# Designing a minibinder for a DUF1439 protein

The site on this target, a DUF1439 domain-containing protein from Oceanospirillaceae, mixes oily side chains with polar and charged ones across its strands and helices. A binder has to cover the oily surface without crowding it, and without cutting polar groups off from water or a partner.

Target sequence: MKKIYAALTGPRSALLLIMVLASAVSDAYEMRVSELQLQQALNERMPLIQQRGIFTLTLTQPQLTLLKDHQRAQIRAHARVVTRIGLQSQGMVTVDGKVRYQKDNYSFFIDDARVTELDLKGLSASLQPQLISILQNAVVPEMEKQPVYTLSDQEMTQAMARMMLQDVRIEGNEVVLELNPF

Starting binder, 73 residues: DDDFDFDFDDDFDLDFDNEEPRRVVREVMEEGDDDDSYYSAEDLFDLAVAILNVLIRAARILKHYLPQRARNQ

Co-folded model of the target and the binder:
């Protein structure tokens, strides 16, 4: 009988094994969310109804488009604005913005938000430019300074995502969540 | 049902503690000079926030797709 392990294994064999394992650990992992999946998720959250001050804004029929070349997500929706004094306006609104993940604080931001279409019938000709100016000069700058979502360190799955998530980007018709277990 | 995760709900609120947004809104309203506006600066600011909130809600959908293997299985 007898037989012996001849295959092992000095300190140098252990170093080689460690180097091989380290190489295997460097593989990146991606989660991809399609434009269709995002569209369906957005549809399930409609109508989006917001009461702010004297306004009730209702958004319906959202159309989400991923603009790969600009790293922007665009949403076009039908908007209905109603005030407490009975004034009504409706039409189309189109907005877009850049989604950014900041790894250092585990937070998602929206950068450079823009209103590219604001066609609300029933608003005076001077109010729409004022509203666009307020959007672009008062709201967007503050929006860029605040995360829209921060990964929690108190929930195990999100805590792991904080360690792994490296980037969020748009490729083709997909949002790509790049994960790397450094 | 426990299969639905509602962590995408609407807890986000923009923070407007500083005076800069209010100053900008006043400047816009003064430049507009449309007299009989039935809408105050704050009214138009509120509407502006509501319009951009759709981008915020859309971006928060992404947290639904973060790795949550234990919950999504």
């Amino acid at each position: 009988m007898k037989k012996i392990y001849a295959a092992l294994t000095g300190p140098r064999s252990a170093l080689l094994l460690i180097m091989v394992l380290a190489s295997a650990v460097s593989d990146a992992y991606e989660m991809r969310v399609s434009e269709l999946q995002l569209q369906q998720a957005l549809n399930e959250r409609m109508p989006l109804i917001q009461q702010r001050g004297i306004f009730t804004l209702t958004l319906t029929q959202p159309q989400l488009t991923l603009l790969k070349d600009h790293q922007r997500a665009q949403i076009r929706a039908h908007a209905r604005v109603v005030t407490r004094i009975g004034l009504q306006s409706q039409g189309m609104v189109t907005v877009d913005g850049k989604v950014r993940y900041q790894k250092d604080n585990y937070s998602f931001f929206i950068d450079d938000a823009r209103v590219t279409e604001l066609d609300l019938k029933g608003l005076s000709a001077s109010l729409q430019p004022q509203l666009i100016s307020i959007l672009q000069n008062a709201v967007v700058p503050e929006m860029e300074k605040q995360p829209v979502y921060t990964l929690s360190d108190q929930e195990m799955t999100q805590a792991m995502a904080r360690m792994m998530l490296q980037d969020v980007r748009i490729e083709g018709n997909e949002v790509v969540l790049e994960l790397n277990p450094f | 049902d426990d299969d639905f995760d509602f962590d995408f709900d609407d807890d986000f609120d923009l923070d407007f503690d500083n005076e800069e947004p209010r100053r900008v809104v006043r400047e816009v309203m003064e430049e507009g000079d449309d007299d009989d506006s039935y809408y105050s600066a704050e009214d138009l600011f509120d509407l502006a926030v509501a319009i951009l909130n759709v981008l915020i809600r859309a971006a928060r959908i992404l947290k639904h797709y973060l790795p949550q293997r234990a919950r999504n299985q």

Structures and outcomes here all come from computer prediction, not measurement, and real binding may differ. Each variant is built on the best design so far and compared with it.

## The binder's opening loop and first helix

Q: What does D15N do in the opening loop?

A: Predicted binding is about the same, so the starting design stays. Asp and Asn both hydrogen-bond to the target's Gln146 through the binder's backbone, which may explain why removing the charge matters little.

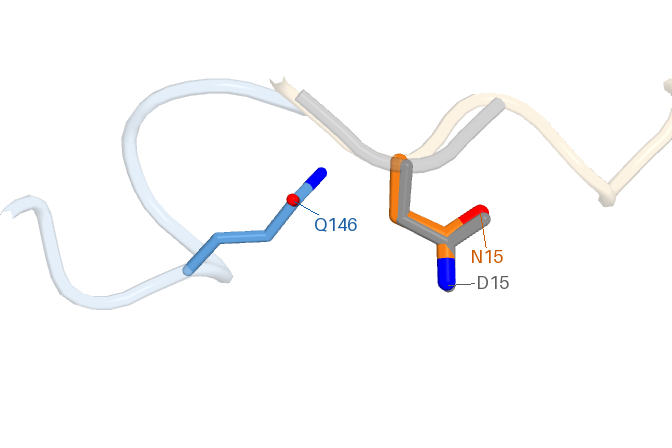
D15N beside the target's Gln146, with the old side chain gray, the new one orange and target residues blue. In every panel, a dashed line is a polar contact in that particular model; a bond that most other predictions lack is treated as absent in the text.

Q: How does V24I fare in the first helix?

A: No real change in binding is expected, and the substitution is set aside. Val and Ile both rest against the target's Asn137 and Ala138, so the extra carbon finds no new partner.

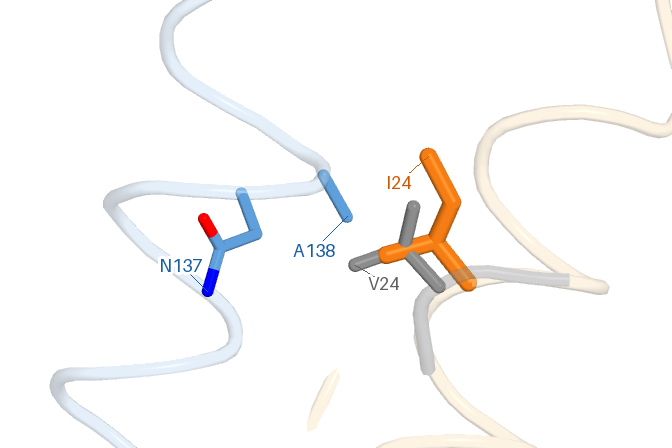
V24I with the target's Asn137 and Ala138.

Q: What about P21N, earlier in that helix?

A: The variant is predicted to bind about as well and is not kept. Pro21 lies against the target's Glu142, whereas Asn meets Ala138. The binder's Asn18 gains a hydrogen bond to that glutamate, with no evident net benefit.

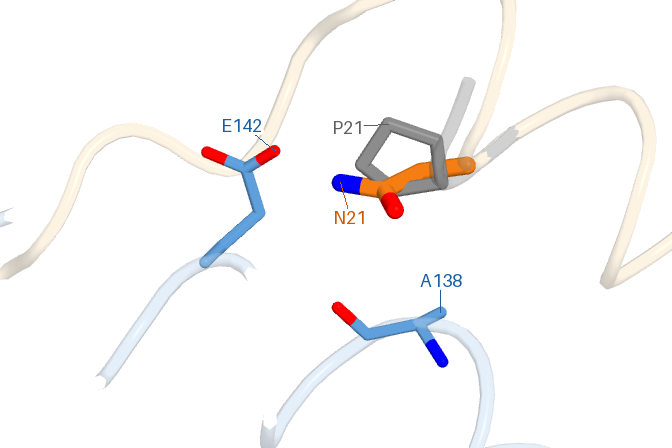
P21N with the target's Ala138 and Glu142.

Q: What happens with L14I/A50G, in the loop and the second helix?

A: Expected binding stays level, and neither substitution is carried forward. Position 14 shifts from the target's Met143 and Gln146 to Val139 and Glu142, and the binder's Asp15 loses its backbone hydrogen bond. Gly50 keeps a backbone bond to the target's Gln50 but gives up alanine's packing against Gln50, Arg52 and Leu57. The contacts do not explain why these losses cost so little.

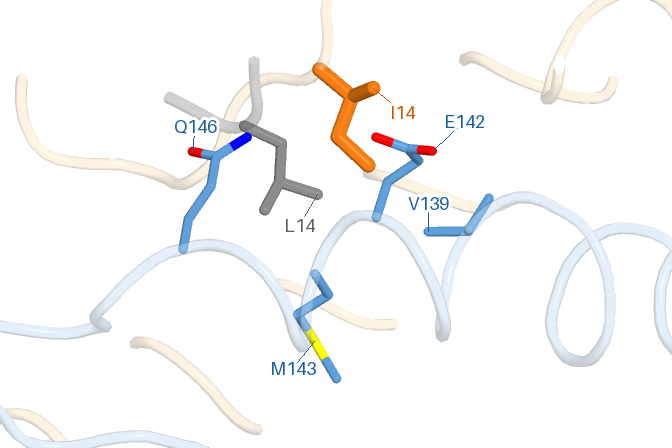
L14I with the target's Val139, Glu142, Met143 and Gln146.

## The second helix against the target's strands

Q: What does L55F do midway along the second helix?

A: This variant is expected to be a much stronger binder and becomes the best design so far. Leu55 touches the target's Val95, Asp96, Ile110 and Met143, while Phe lies against Leu59, Ile75, Val93 and Val95. The gain probably comes from seating a nonpolar side chain in this uniformly oily patch of strands, though contacts also shift elsewhere.

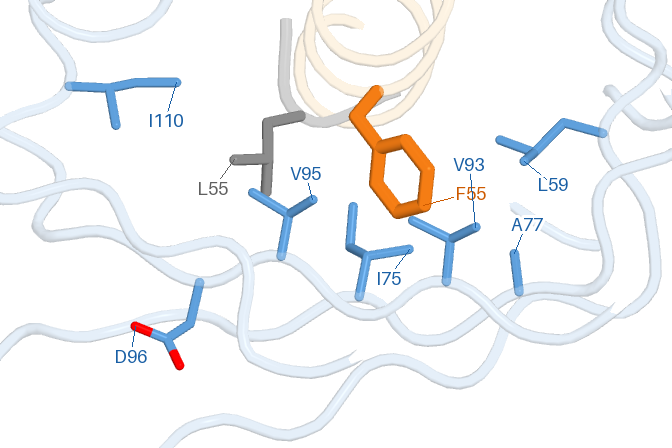
L55F among the target's Leu59, Ile75, Val93, Val95, Asp96 and Ile110.

Q: How does A59K fare one turn farther along?

A: It is predicted to bind worse, so Ala stays. Alanine only grazes the target's Ile75, whereas Lys leans on it and hydrogen-bonds to the backbone of Ala73. That bond may not repay the cost of bringing a charge into oily surroundings. The binder's Asp34 also loses its hydrogen bond to the target's Ser126.

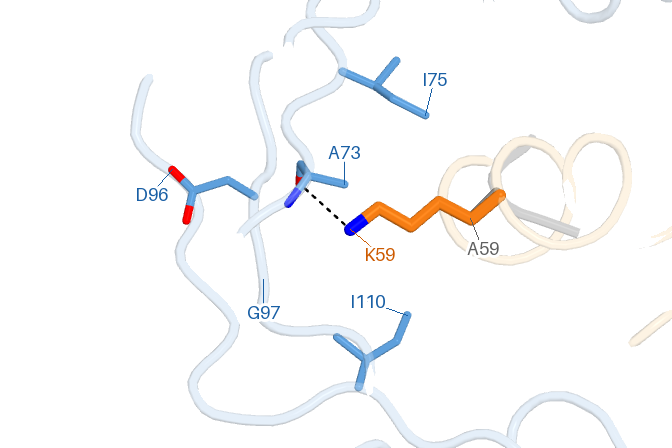
A59K with the target's Ala73, Ile75, Asp96 and Ile110.

Q: What follows from putting glycine in both loop and helix, with F12G/A50G?

A: A weaker binder is expected, and the pair is dropped. Phe12 covers the target's Val148, and Gly has no lasting contact. Position 50 only brushes the target's Gln50, Arg52 and Leu57 either way, but the binder's Asn53 loses its bond to that glutamine. Since A50G appeared earlier in a neutral pair, suspicion falls on losing Phe12, although the background differs and neither substitution is tested alone.

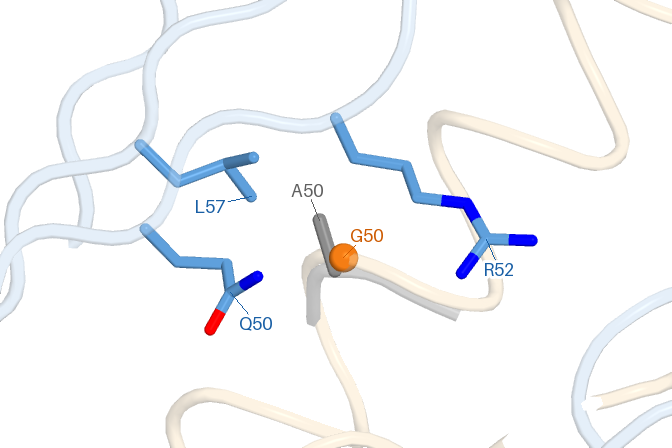
A50G with the target's Gln50, Arg52 and Leu57.

Q: What is the effect of L14F/V54W?

A: The prediction is for worse binding, so neither is kept. Phe14 retains leucine's contacts with the target's Met143 and Gln146 and adds a backbone hydrogen bond to Arg52. Val54 sits among the target's Leu48, Gln50, Leu57 and Leu59. Trp leaves Leu48 and Gln50 and reaches Ile75, Ala77 and Val93, intruding on the patch used by the binder's Phe55. Crowding is plausible, but either substitution could be responsible.

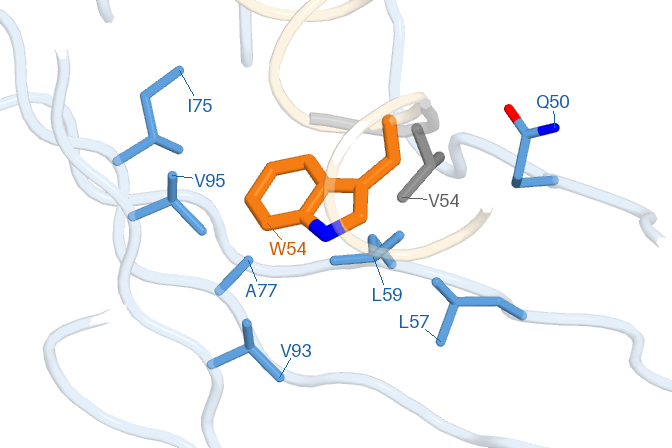
V54W with the target's Gln50, Leu57, Leu59, Ile75, Ala77 and Val93.

## Along the second helix and the neighbouring loop

Q: How does I56T/L66K fare in the second helix?

A: The variant is expected to be a weaker binder and is set aside. Ile56 touches the target's Met143 and Val148, while the smaller, polar Thr keeps only Val148. Leu66 lies against the target's Phe108 and Tyr149, but Lys finds no settled partner. Both substitutions give up nonpolar packing, so either may contribute.

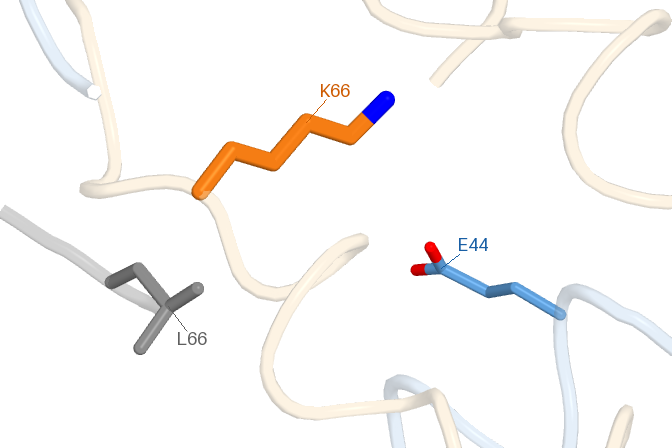
L66K near the target's Glu44, with the old binder laid onto the new pose.

Q: What does D43Q/R57F do in the same helix?

A: Binding is predicted to be worse, and the pair goes no further. Gln43 keeps aspartate's contact with the target's Phe55 and adds Ile54. Arg57 hydrogen-bonds to the target's Gln50 and the backbone of Ile49, which Phe cannot do; it rests on Leu48 instead. The binder's Asn53 also loses its bond to that glutamine. Dismantling this polar network is the likelier cause, though it is not isolated.

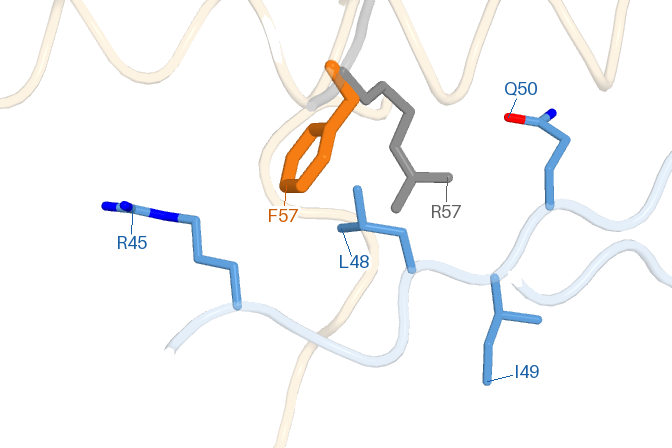
R57F with the target's Arg45, Leu48, Ile49 and Gln50.

Q: What comes of adding a hydroxyl in the opening loop, with F16Y?

A: The model predicts worse binding, so Phe stays. Phe16 touches the target's Val139 and Glu142, whereas Tyr keeps only Glu142. The hydroxyl may draw the ring away from the nonpolar valine. The binder's Leu14 also loses touch with the target's Gln146, suggesting that the loop shifts.

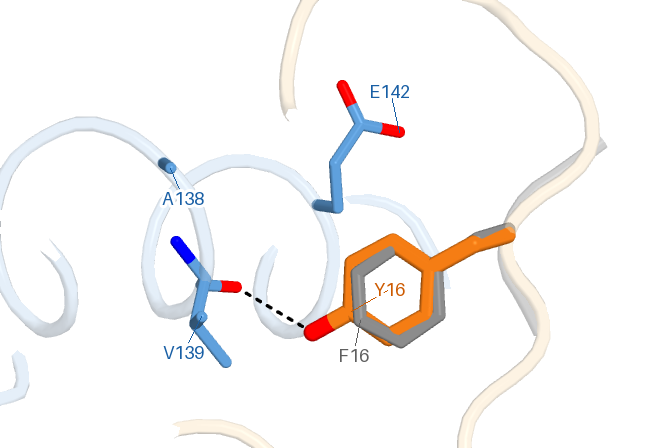
F16Y with the target's Ala138, Val139 and Glu142.

Q: What happens when V49Q/V54F replaces two valines in the second helix?

A: This is expected to be a much weaker binder, and both valines remain. Gln49 keeps the same target neighbours, Arg52 and Val139, but brings a polar amide to them. Phe54 leaves the target's Gln50 and Leu57 and reaches Met46, Ile75 and Ala77. The binder's Ala48 and Ile51 both lose nonpolar contacts. As with Trp, a ring at 54 may disturb the seating of the helix, though Gln49 could share the blame.

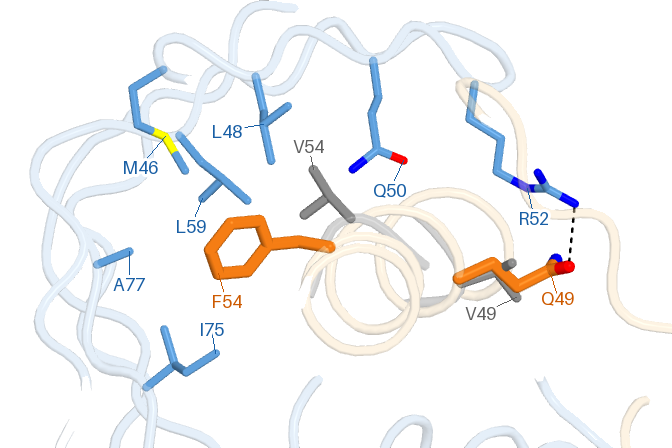
V54F and V49Q with the target's Met46, Leu48, Gln50, Arg52, Leu59, Ile75 and Ala77.

## Facing the target's helix around Leu131

Q: What does L14I/L44M do, in the loop and early in the second helix?

A: It is predicted to bind better, and both substitutions join L55F in the best design so far. Ile14 keeps the target's Met143 and trades Gln146 for Glu142. Met44 keeps the target's Leu127 and trades Ile134 for Leu131. Flexible methionine may fit this oily helix face better. L14I was in a neutral pair earlier, which hints at Met44 as the source without establishing it.

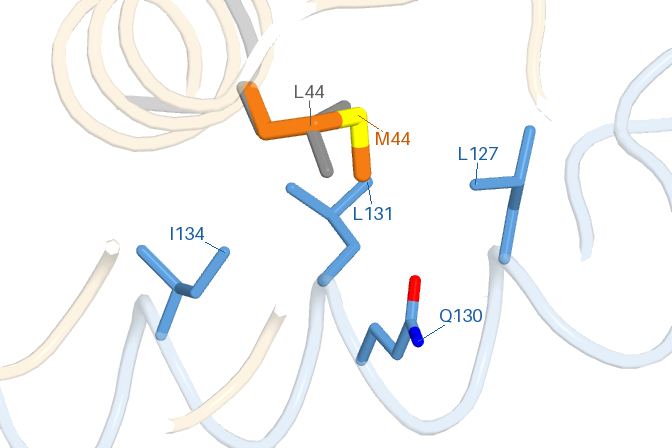
L44M with the target's Leu127, Gln130, Leu131 and Ile134.

Q: How does V28I/K63I fare, with one substitution in each helix?

A: A stronger binder is expected, so this becomes the best design so far. Ile28 adds the target's Ser133 to valine's contacts with Gln130 and Ile134. Ile63 keeps lysine's contact with the target's Tyr149 and adds Phe108, placing an uncharged, oily side chain against aromatic rings. The binder's Arg60 also settles against the target's Val148 and Tyr149. Closer packing at either position could explain the gain.

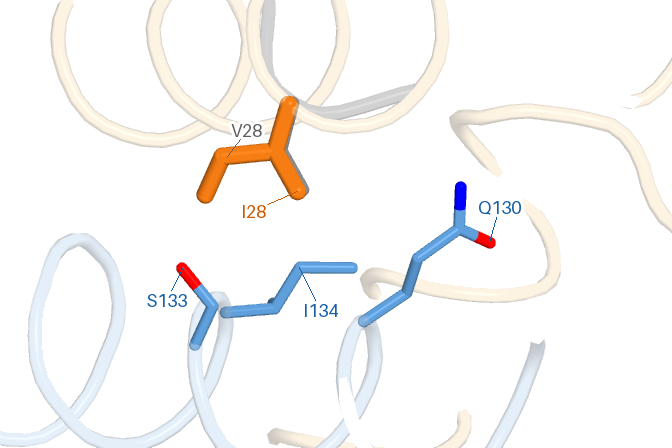
V28I with the target's Gln130, Ser133 and Ile134.

## The middle and C-terminal stretch of the second helix

Q: What is the effect of F4D/V54L?

A: The pair is predicted to bind worse and is dropped. Phe4, in the opening loop, has no persistent contact, while Asp skims the target's Glu155, a like charge. Leu54 keeps valine's neighbours and adds the target's Ile49, but the binder's Arg57 loses its bond to the target's Gln50. Every enlargement tried at 54 accompanies weaker predicted binding, suggesting limited room, although each comes with another substitution.

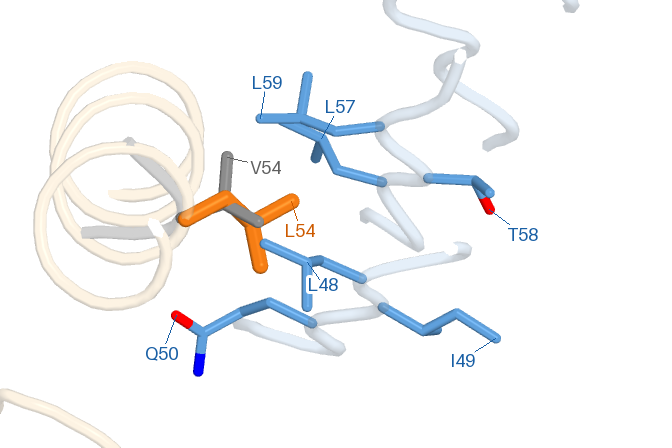
V54L with the target's Leu48, Ile49, Gln50, Leu57 and Leu59.

Q: What does V24I/A70F do in the two helices?

A: Predicted binding hardly moves, so neither is adopted. Ile24 again matches valine's contacts. Ala70 touches the target's Met31, and Phe extends to Met160, Ala161, Met164 and Leu179. However, the binder's His64 and Arg71 lose hydrogen bonds to the target's Gln158 and Thr157, respectively, which may cancel the added packing.

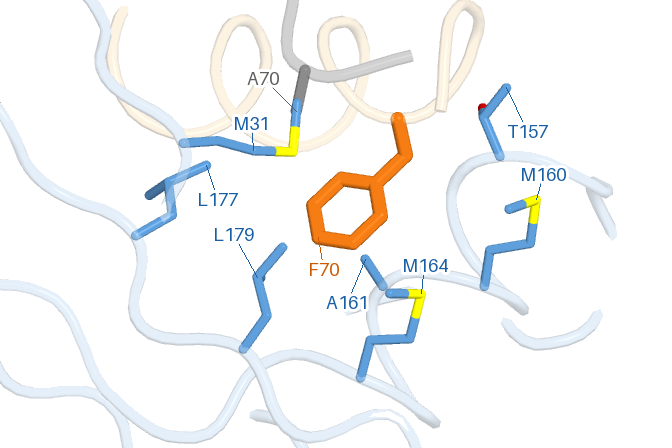
A70F with the target's Met31, Met160, Ala161, Met164 and Leu179.

Q: And F55L/R69T, both in the second helix?

A: The variant is expected to bind about as well, and the best design so far stands. Thr69 keeps arginine's contact with the target's Val33 but loses Gln37. Leu55 gives up the target's Ile75 yet holds Leu59, Val93 and Val95, sitting differently from the starting leucine. This suggests that occupying the patch matters more than having a ring, although R69T could mask a loss.

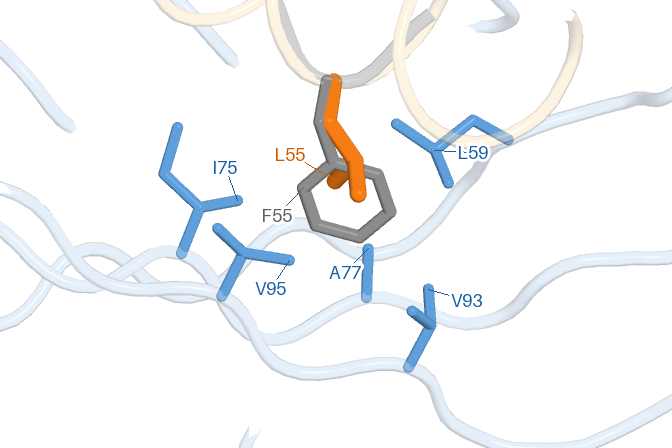
F55L with the target's Leu59, Ile75, Val93 and Val95.

## The whole interface

The best design overall carries L14I/V28I/L44M/L55F/K63I. It is predicted to bind much better than the starting design, and its modelled interface is confident.

Final binder: DDDFDFDFDDDFDIDFDNEEPRRVVREIMEEGDDDDSYYSAEDMFDLAVAILNVFIRAARILIHYLPQRARNQ

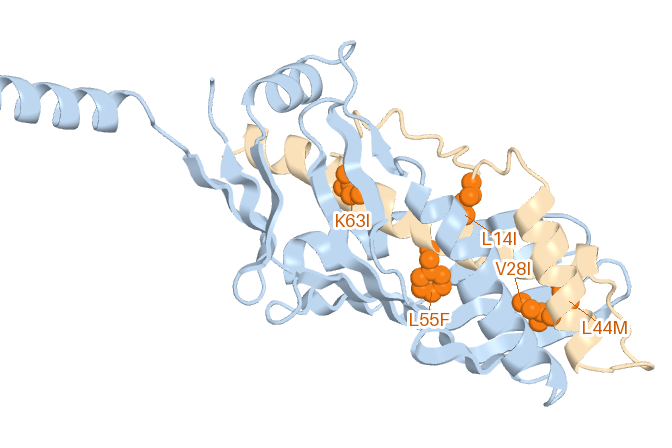
The final complex, with the target pale blue, the binder pale orange and side chains that differ from the start as orange spheres.

The predictions favor a nonpolar face along the binder's second helix. Position 55 should reach the target's Leu59, Val93 and Val95. Phe gives the large predicted gain, though Leu appears adequate in the later background. Beside it, compact Val54 and Ala59 are preferred. Met44, Leu47, Ile51 and Leu52 cover the target's helical surface from Leu127 to Met143, with Ile28 alongside. Farther on, Ile56 meets the target's Met143 and Val148, Ile63 meets Phe108 and Tyr149, and Leu66 meets Val33, Val175 and Leu177. Support for Met44, Ile28 and Ile63 comes only from paired substitutions.

At the edges, the predictions favor keeping the binder's Asn53 and Arg57 as hydrogen-bond partners for the target's Gln50, and Phe12 and Phe16 as loop contacts. The substitutions tried at binder positions 15, 21 and 24 make little difference.

The model disfavors Lys at 59 and Tyr at 16. Less certainly, it disfavors larger side chains at 54 and polar ones at 49, 56 and 66. Added packing tends not to help when existing hydrogen bonds are lost along the way.